# Tuning a nanobody against a Listeria RNA-binding protein

The surface covered by this nanobody was a patch of strands and loops on an RNA-binding protein from Listeria, where acidic side chains mingled with aromatic rings and an arginine. All structures and binding outcomes described here were predicted by computer, and none was measured.

Target sequence: MIKVKSIHWLDEDAREADVVLTDGEYNVVCFSHPCEFTLNGVYNEIIYCFDPFDIFKLNQAEYSMEKPNDNQELSILKGKLIDVTDSIIQIGEFRIDISEGDISQDIHEGDFVELKVHRIDTE

Starting nanobody: EVQLVESGGGLVQPGGSLTLSCAASGFTFSIYLMAWYRQAPGKKRELVAYITVAFTTYYMKSVKGRFTISRDNAKNSVYLQMNSLRAEDTAVYYCAARLVGRRAAYWGQGTLVTVSS

The two are predicted to dock like this:
Amino acid sequence: MIKVKSIHWLDEDAREADVVLTDGEYNVVCFSHPCEFTLNGVYNEIIYCFDPFDIFKLNQAEYSMEKPNDNQELSILKGKLIDVTDSIIQIGEFRIDISEGDISQDIHEGDFVELKVHRIDTE
Amino acid sequence: EVQLVESGGGLVQPGGSLTLSCAASGFTFSIYLMAWYRQAPGKKRELVAYITVAFTTYYMKSVKGRFTISRDNAKNSVYLQMNSLRAEDTAVYYCAARLVGRRAAYWGQGTLVTVSS
């Protein structure tokens, strides 16, 4: 179950916020507009990578969501490609759209990938 | 029909300035995030800057402090003010529009910026 762990308003009148979503194992900061979430609310939708880059196939199964200590505006994601047609990867309970990125034709359903992204969006 | 039309590109010397404009039509401009991308010859397209509906901005590291993105919702336009231009800023610059949490984006055809002595 994915829940809203915290809401940080960037502009409350415009309803722009950074929200932290959690499944109990992973936490992800997402940009939301219009943000209509409430603290501890349930999130049931896909999240969307905005312009992901450096997408490549991993040689082994790995799951992670990391922000480098020296670049907190960057996320490095590792997960399983569960839908090649819609370009969806899975990390924990999160289903993540990476379709805006360049995905090599040699990456197939069930493969593990690494990617970089500066912003992830809610529905 | 959705259109994004970039203008303002050209030849400029290092240290110079240019203002890029992007005029939008065919959609409700005020509810879209607007972005500038660029693509240099032989390189992949890269995100330069974006501005949200609430005017929150992002800049890639190499242009932060030199470039300014702005929007005018009454004119359905987004702008990129480029100051202190460098040779590495030479590229075709593209305007793009998207909704938050959506897969689709609209793209312009691009405007060429050349920074050369």

Residues are numbered sequentially along each chain, without an antibody numbering scheme. Each variant was built on the running best and compared with it.

1. The mutation p.Tyr50Thr replaced a tyrosine in the binder's CDR2 loop that lay against target Phe50 and Arg119 and hydrogen-bonded to the arginine. Relative to the starting design, it greatly weakened the predicted association. No reliable binding arrangement emerged, perhaps because threonine was too short to fill in for the ring.

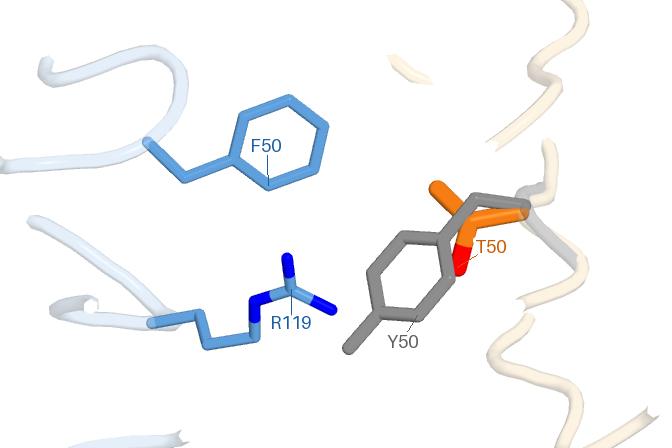
The p.Tyr50Thr variant overlaid on the earlier pose, with the old side chain gray, the new one orange and target Phe50 and Arg119 blue. These views use one predicted model apiece and draw its polar contacts as dashes; only those that persist from model to model count as bonds in the text.

2. In CDR2, p.Ala54Gly removed a methyl group from a residue touching target Asp11 and Glu16. Binding was expected to be stronger, and this variant became the running best. The packing disappeared, but a backbone hydrogen bond to Glu16 remained. Glycine's flexibility may have let the loop make that bond more comfortably.

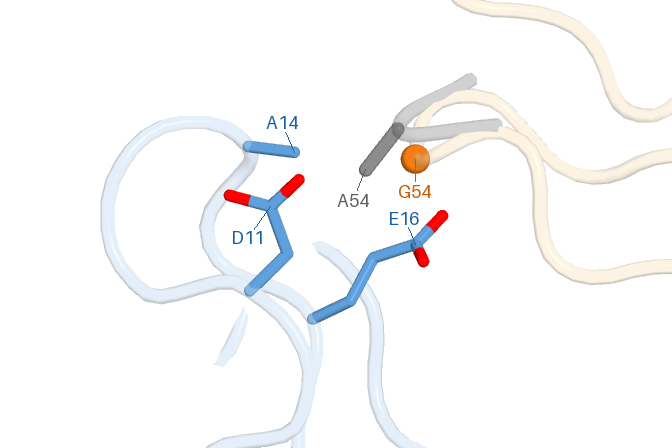
The p.Ala54Gly site with target Asp11, Ala14 and Glu16.

3. In CDR1, p.Leu33Ser shortened a leucine that grazed target Phe50 and Arg119. Following this mutation, the modelled complex showed severely impaired binding. The nanobody could not be placed with confidence, suggesting that leucine had filled useful space despite its light contact.

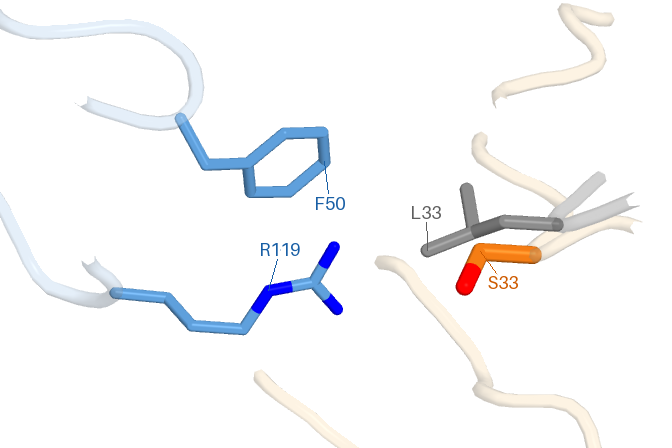
The p.Leu33Ser site with target Phe50 and Arg119.

4. The mutation p.Leu33Glu put an acid in place of that same leucine beside target Phe50 and Arg119. It greatly strengthened the predicted association and was carried forward. The glutamate formed a salt bridge with Arg119, so the gain probably came from turning a marginal contact into a pairing of opposite charges.

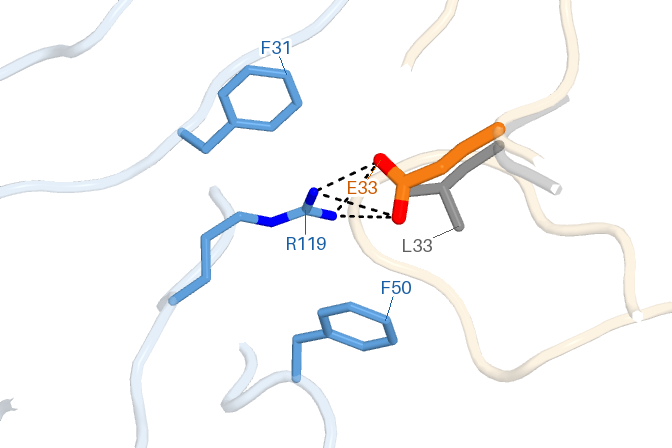
The p.Leu33Glu site with target Phe31, Phe50 and Arg119.

5. In CDR2, p.Val53Leu lengthened a valine that rested on target His33 and hydrogen-bonded through its backbone to target Glu16. Expected binding was much weaker than the running best's. Leucine still reached the histidine, but the backbone bond was gone, possibly because the added bulk displaced the loop.

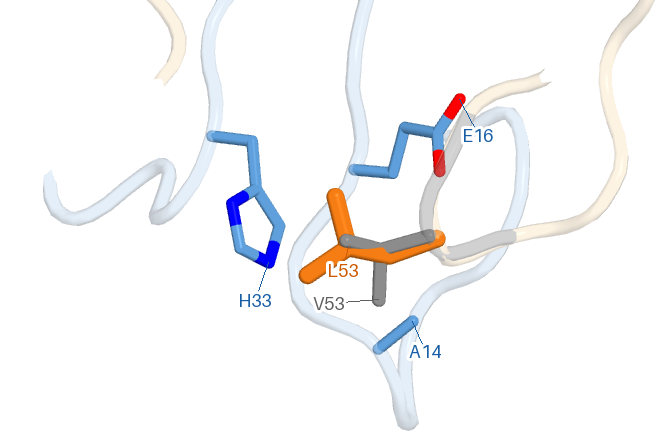
The p.Val53Leu site with target Ala14, Glu16 and His33.

6. The mutation p.Glu33Arg reversed the charge of the binder residue paired with target Arg119. Modelled binding fell sharply, and no dependable pose was found. The likely cause was repulsion between arginines where there had been attraction.

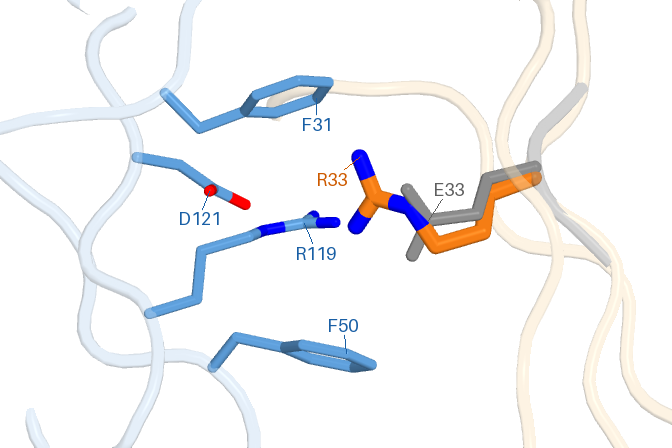
The p.Glu33Arg variant overlaid on the earlier pose, with target Phe31, Phe50, Arg119 and Asp121.

7. This variant combined p.Thr52Ala and p.Arg102Gln. Binder Thr52 had hydrogen-bonded to target Glu16 and touched target Phe31, while Arg102 in CDR3 skimmed target Glu100. Together the mutations weakened the predicted association. Alanine kept only faint contact with threonine's partners, and glutamine still brushed Glu100. Losing the hydroxyl was a plausible cause, though neither mutation was tested alone.

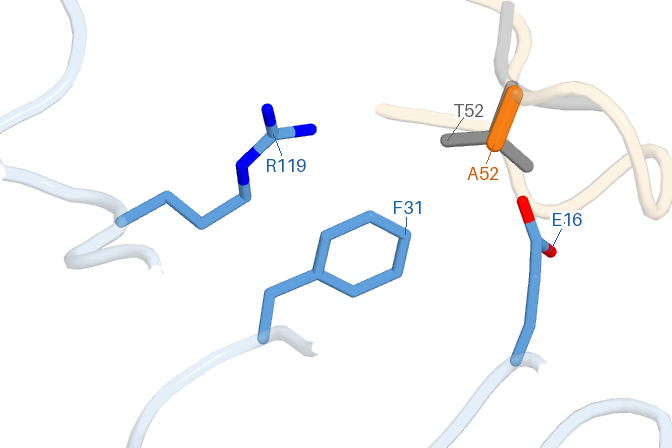
The p.Thr52Ala site with target Glu16, Phe31 and Arg119.

8. The mutation p.Val53Asn gave a polar side chain to the CDR2 position contacting target Glu16 and His33. Binding was expected to be weaker than the running best's. Yet asparagine preserved the backbone bond and the packing, and added a hydrogen bond to the histidine. The contacts did not explain the decline.

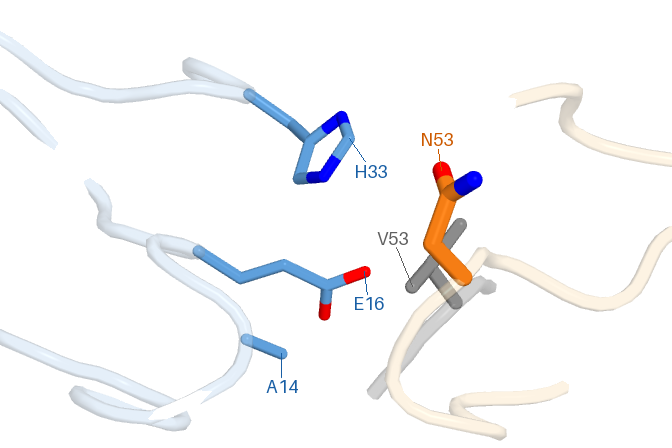
The p.Val53Asn site with target Ala14, Glu16 and His33.

9. In CDR3, p.Arg98Met replaced an arginine that leaned on target Phe50 and formed a salt bridge with target Glu100, close to the like-charged target Arg119. The modelled complex showed essentially unchanged binding, and arginine stayed. Methionine held the Phe50 contact, while binder Tyr58 gained a hydrogen bond to target His118. That bond and reduced repulsion may have offset the lost bridge.

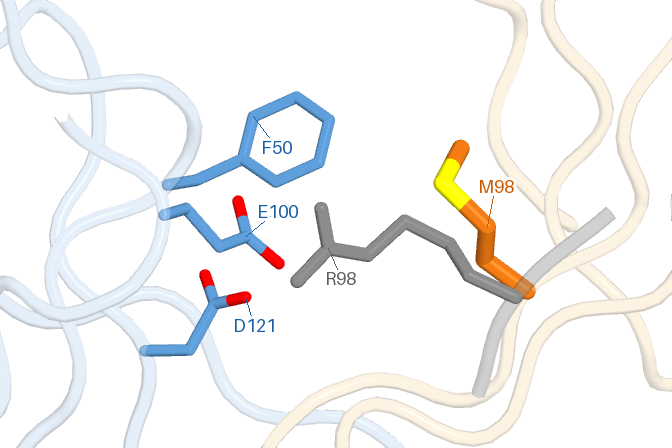
The p.Arg98Met site with target Phe50, Glu100 and Asp121.

10. The mutation p.Val100Thr altered a CDR3 valine nestled among target Phe31, His33 and Asp121. It left the predicted association about the same, and valine was retained. Threonine touched the same residues, probably because it closely matches valine's size and branched shape.

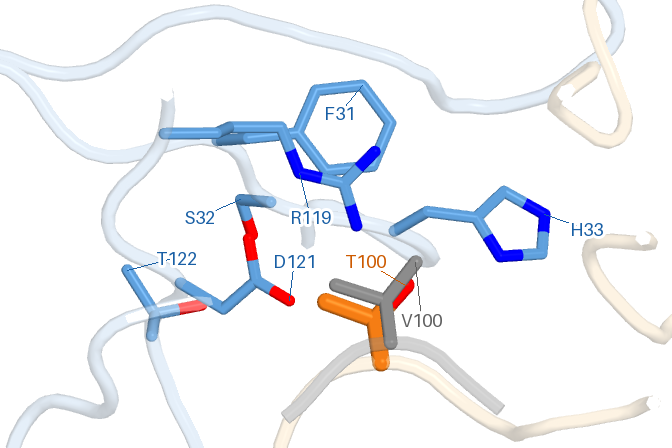
The p.Val100Thr site with target residues including Phe31, His33 and Asp121.

11. In CDR2, p.Val53Glu and p.Tyr58Val changed the valine contacting target Glu16 and His33 and a tyrosine resting on target His118. Expected binding was far weaker than the running best's. Glutamate packed against and hydrogen-bonded to target His33 but lost the backbone bond to Glu16. Binder Val58 made no lasting contact, and binder Thr52 left target Phe31. Repulsion from Glu16, removal of the ring, or both could have been responsible.

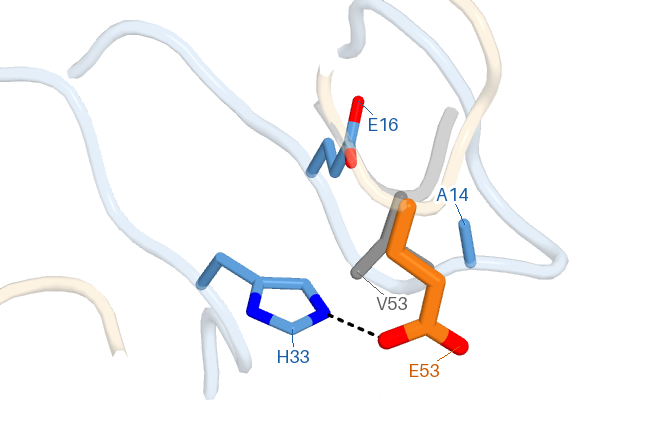
The p.Val53Glu site with target Ala14, Glu16 and His33.

12. The mutation p.Val100Tyr introduced an aromatic ring where valine met target Phe31, His33 and Asp121. Afterward, the modelled complex showed greatly impaired binding. Tyrosine kept the contacts with the target's rings but lost Asp121, suggesting a site better suited to compact side chains.

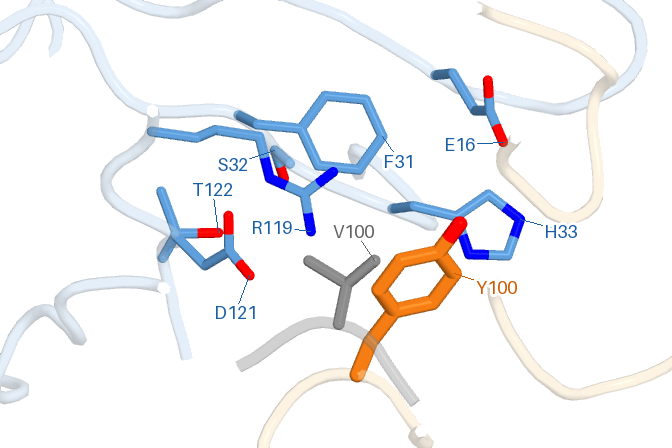
The p.Val100Tyr site with target residues including Phe31, His33 and Asp121.

13. In CDR3, p.Arg102Tyr replaced the arginine that lightly touched target Glu100. Relative to the running best, it drastically weakened the predicted association, leaving no credible pose. So faint an original contact did not explain this, although a rigid ring may have been hard for the loop to accommodate.

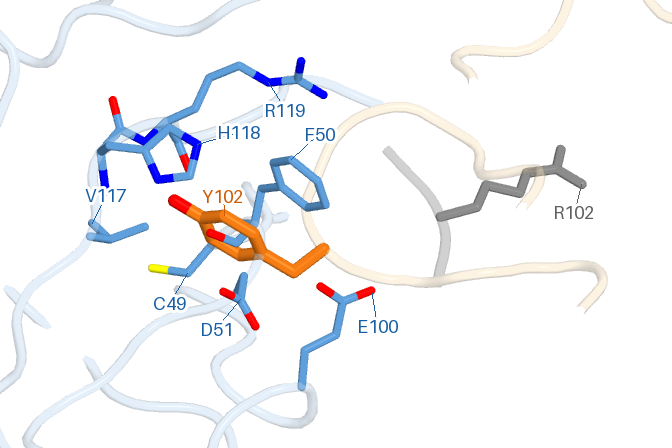
The p.Arg102Tyr variant overlaid on the earlier pose, with target residues including Phe50, Glu100 and Arg119.

14. This variant paired p.Thr56Arg in CDR2 with p.Ala104Gly in CDR3. The threonine had grazed target Glu16, and the alanine had no consistent target contact. Binding was expected to be stronger than the running best's, and both mutations were kept. Binder Arg56 lay against target Leu10, presumably using its long hydrocarbon stem, while Gly104 found no steady partner. The new packing or a more flexible CDR3 could have helped.

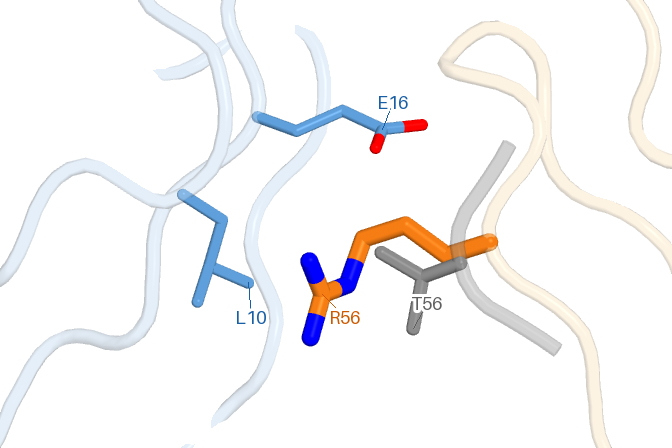
The p.Thr56Arg site with target Leu10 and Glu16.

15. The mutations p.Gly54Met and p.Tyr58His changed the glycine whose backbone bonded to target Glu16 and the tyrosine against target His118. The modelled complex showed impaired binding. Methionine touched target Ala14 and Glu16, and binder Arg56 gained a salt bridge to Glu16. However, binder positions 52 to 54 lost their hydrogen bonds to that glutamate, Thr52 left target Phe31, and binder His58 had no stable contact. Methionine may have shifted the loop, but its effect was not isolated.

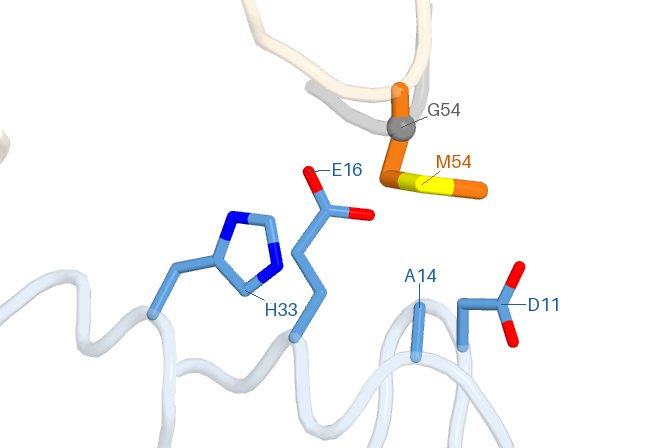
The p.Gly54Met site with target Asp11, Ala14, Glu16 and His33.

16. The mutation p.Glu33Ala trimmed the glutamate paired with target Arg119. It greatly weakened the predicted association. Alanine made no persistent contact, and binder Arg98 no longer sat near Arg119 or kept a salt bridge it had made with target Asp121. The glutamate may therefore also have helped these arginines tolerate each other.

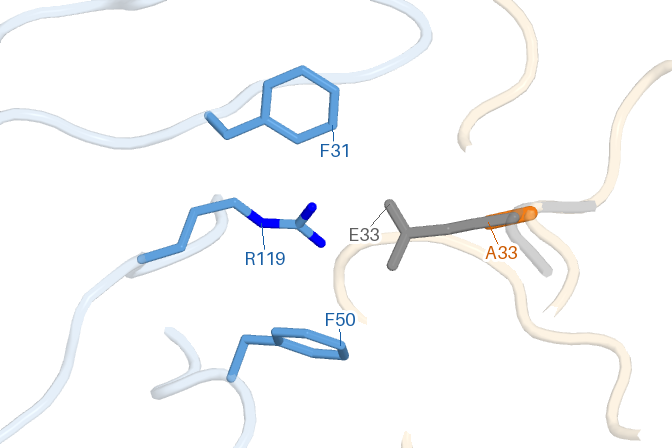
The p.Glu33Ala site with target Phe31, Phe50 and Arg119.

17. This variant combined p.Glu33Asp, shortening the partner of target Arg119, with p.Arg98His, replacing the arginine that contacted target Phe50, Glu100 and Asp121. Expected binding was weaker than the running best's. Aspartate kept the salt bridge but sat near the like-charged target Glu16. Histidine still touched Phe50 but traded arginine's salt bridges for a hydrogen bond to Glu100, and binder Leu47 lost contact with Phe50. Either mutation could have worsened the charge match.

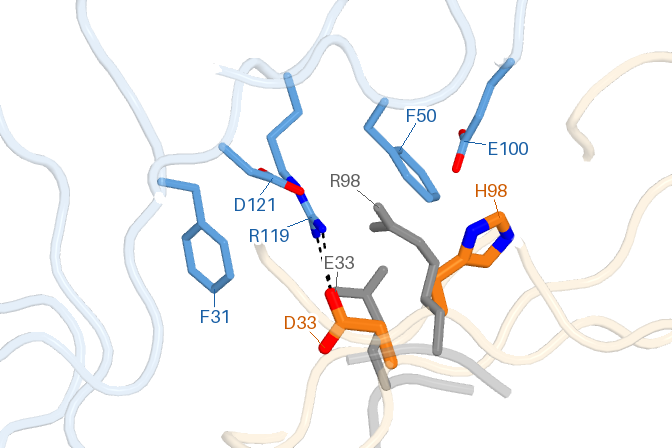
The p.Arg98His and p.Glu33Asp sites with target Phe31, Phe50, Glu100, Arg119 and Asp121.

18. The mutation p.Glu33Leu restored the starting residue in place of the glutamate bridging to target Arg119. Following this change, the modelled complex showed impaired binding. Leucine settled against target Phe50, while binder Arg98 again lost its bridge to target Asp121. Hydrophobic packing may have partly compensated for the missing charge, as alanine could not.

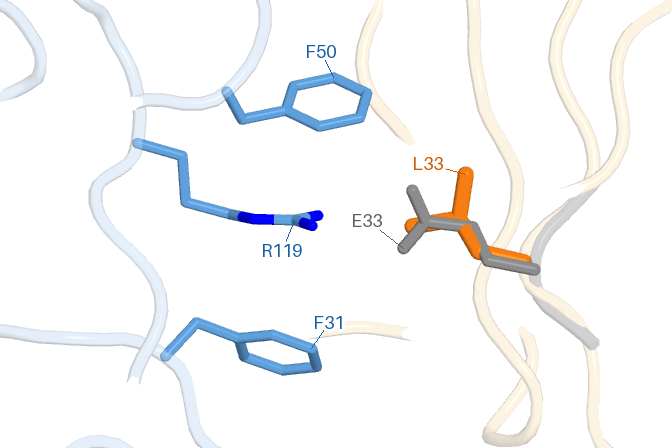
The p.Glu33Leu site with target Phe31, Phe50 and Arg119.

The best design overall carried p.Leu33Glu, p.Ala54Gly, p.Thr56Arg and p.Ala104Gly. It was predicted to bind far better than the start, with a confidently modelled interface.

Final nanobody: EVQLVESGGGLVQPGGSLTLSCAASGFTFSIYEMAWYRQAPGKKRELVAYITVGFRTYYMKSVKGRFTISRDNAKNSVYLQMNSLRAEDTAVYYCAARLVGRRGAYWGQGTLVTVSS

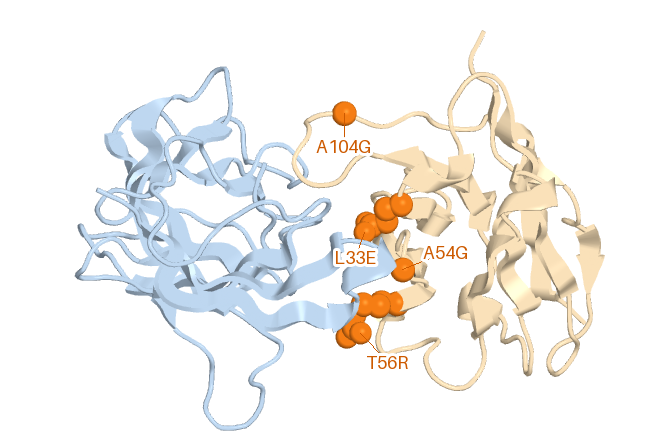
The whole final complex, with the target pale blue, the binder pale orange and side chains that differ from the start as orange spheres.

Against this target, the predictions favored a glutamate at binder position 33 to pair with target Arg119, alongside a tyrosine at binder position 50 covering that arginine and target Phe50. In CDR2, they favored compact Thr52, Val53 and Gly54, which hydrogen-bonded to target Glu16. Binder Arg56 and Tyr58 extended the packing to target Leu10 and His118, though neither position was tested alone.

In CDR3, the predictions favored a small branched residue, valine or threonine, at position 100, while position 98 accepted arginine or methionine against target Phe50. Binder Lys44 and Arg103 formed salt bridges with target aspartates but were never varied. The changes to avoid, by these predictions, were a positive or small neutral residue at binder position 33, threonine at 50, a longer or polar side chain at 53, and tyrosine at 100 or 102.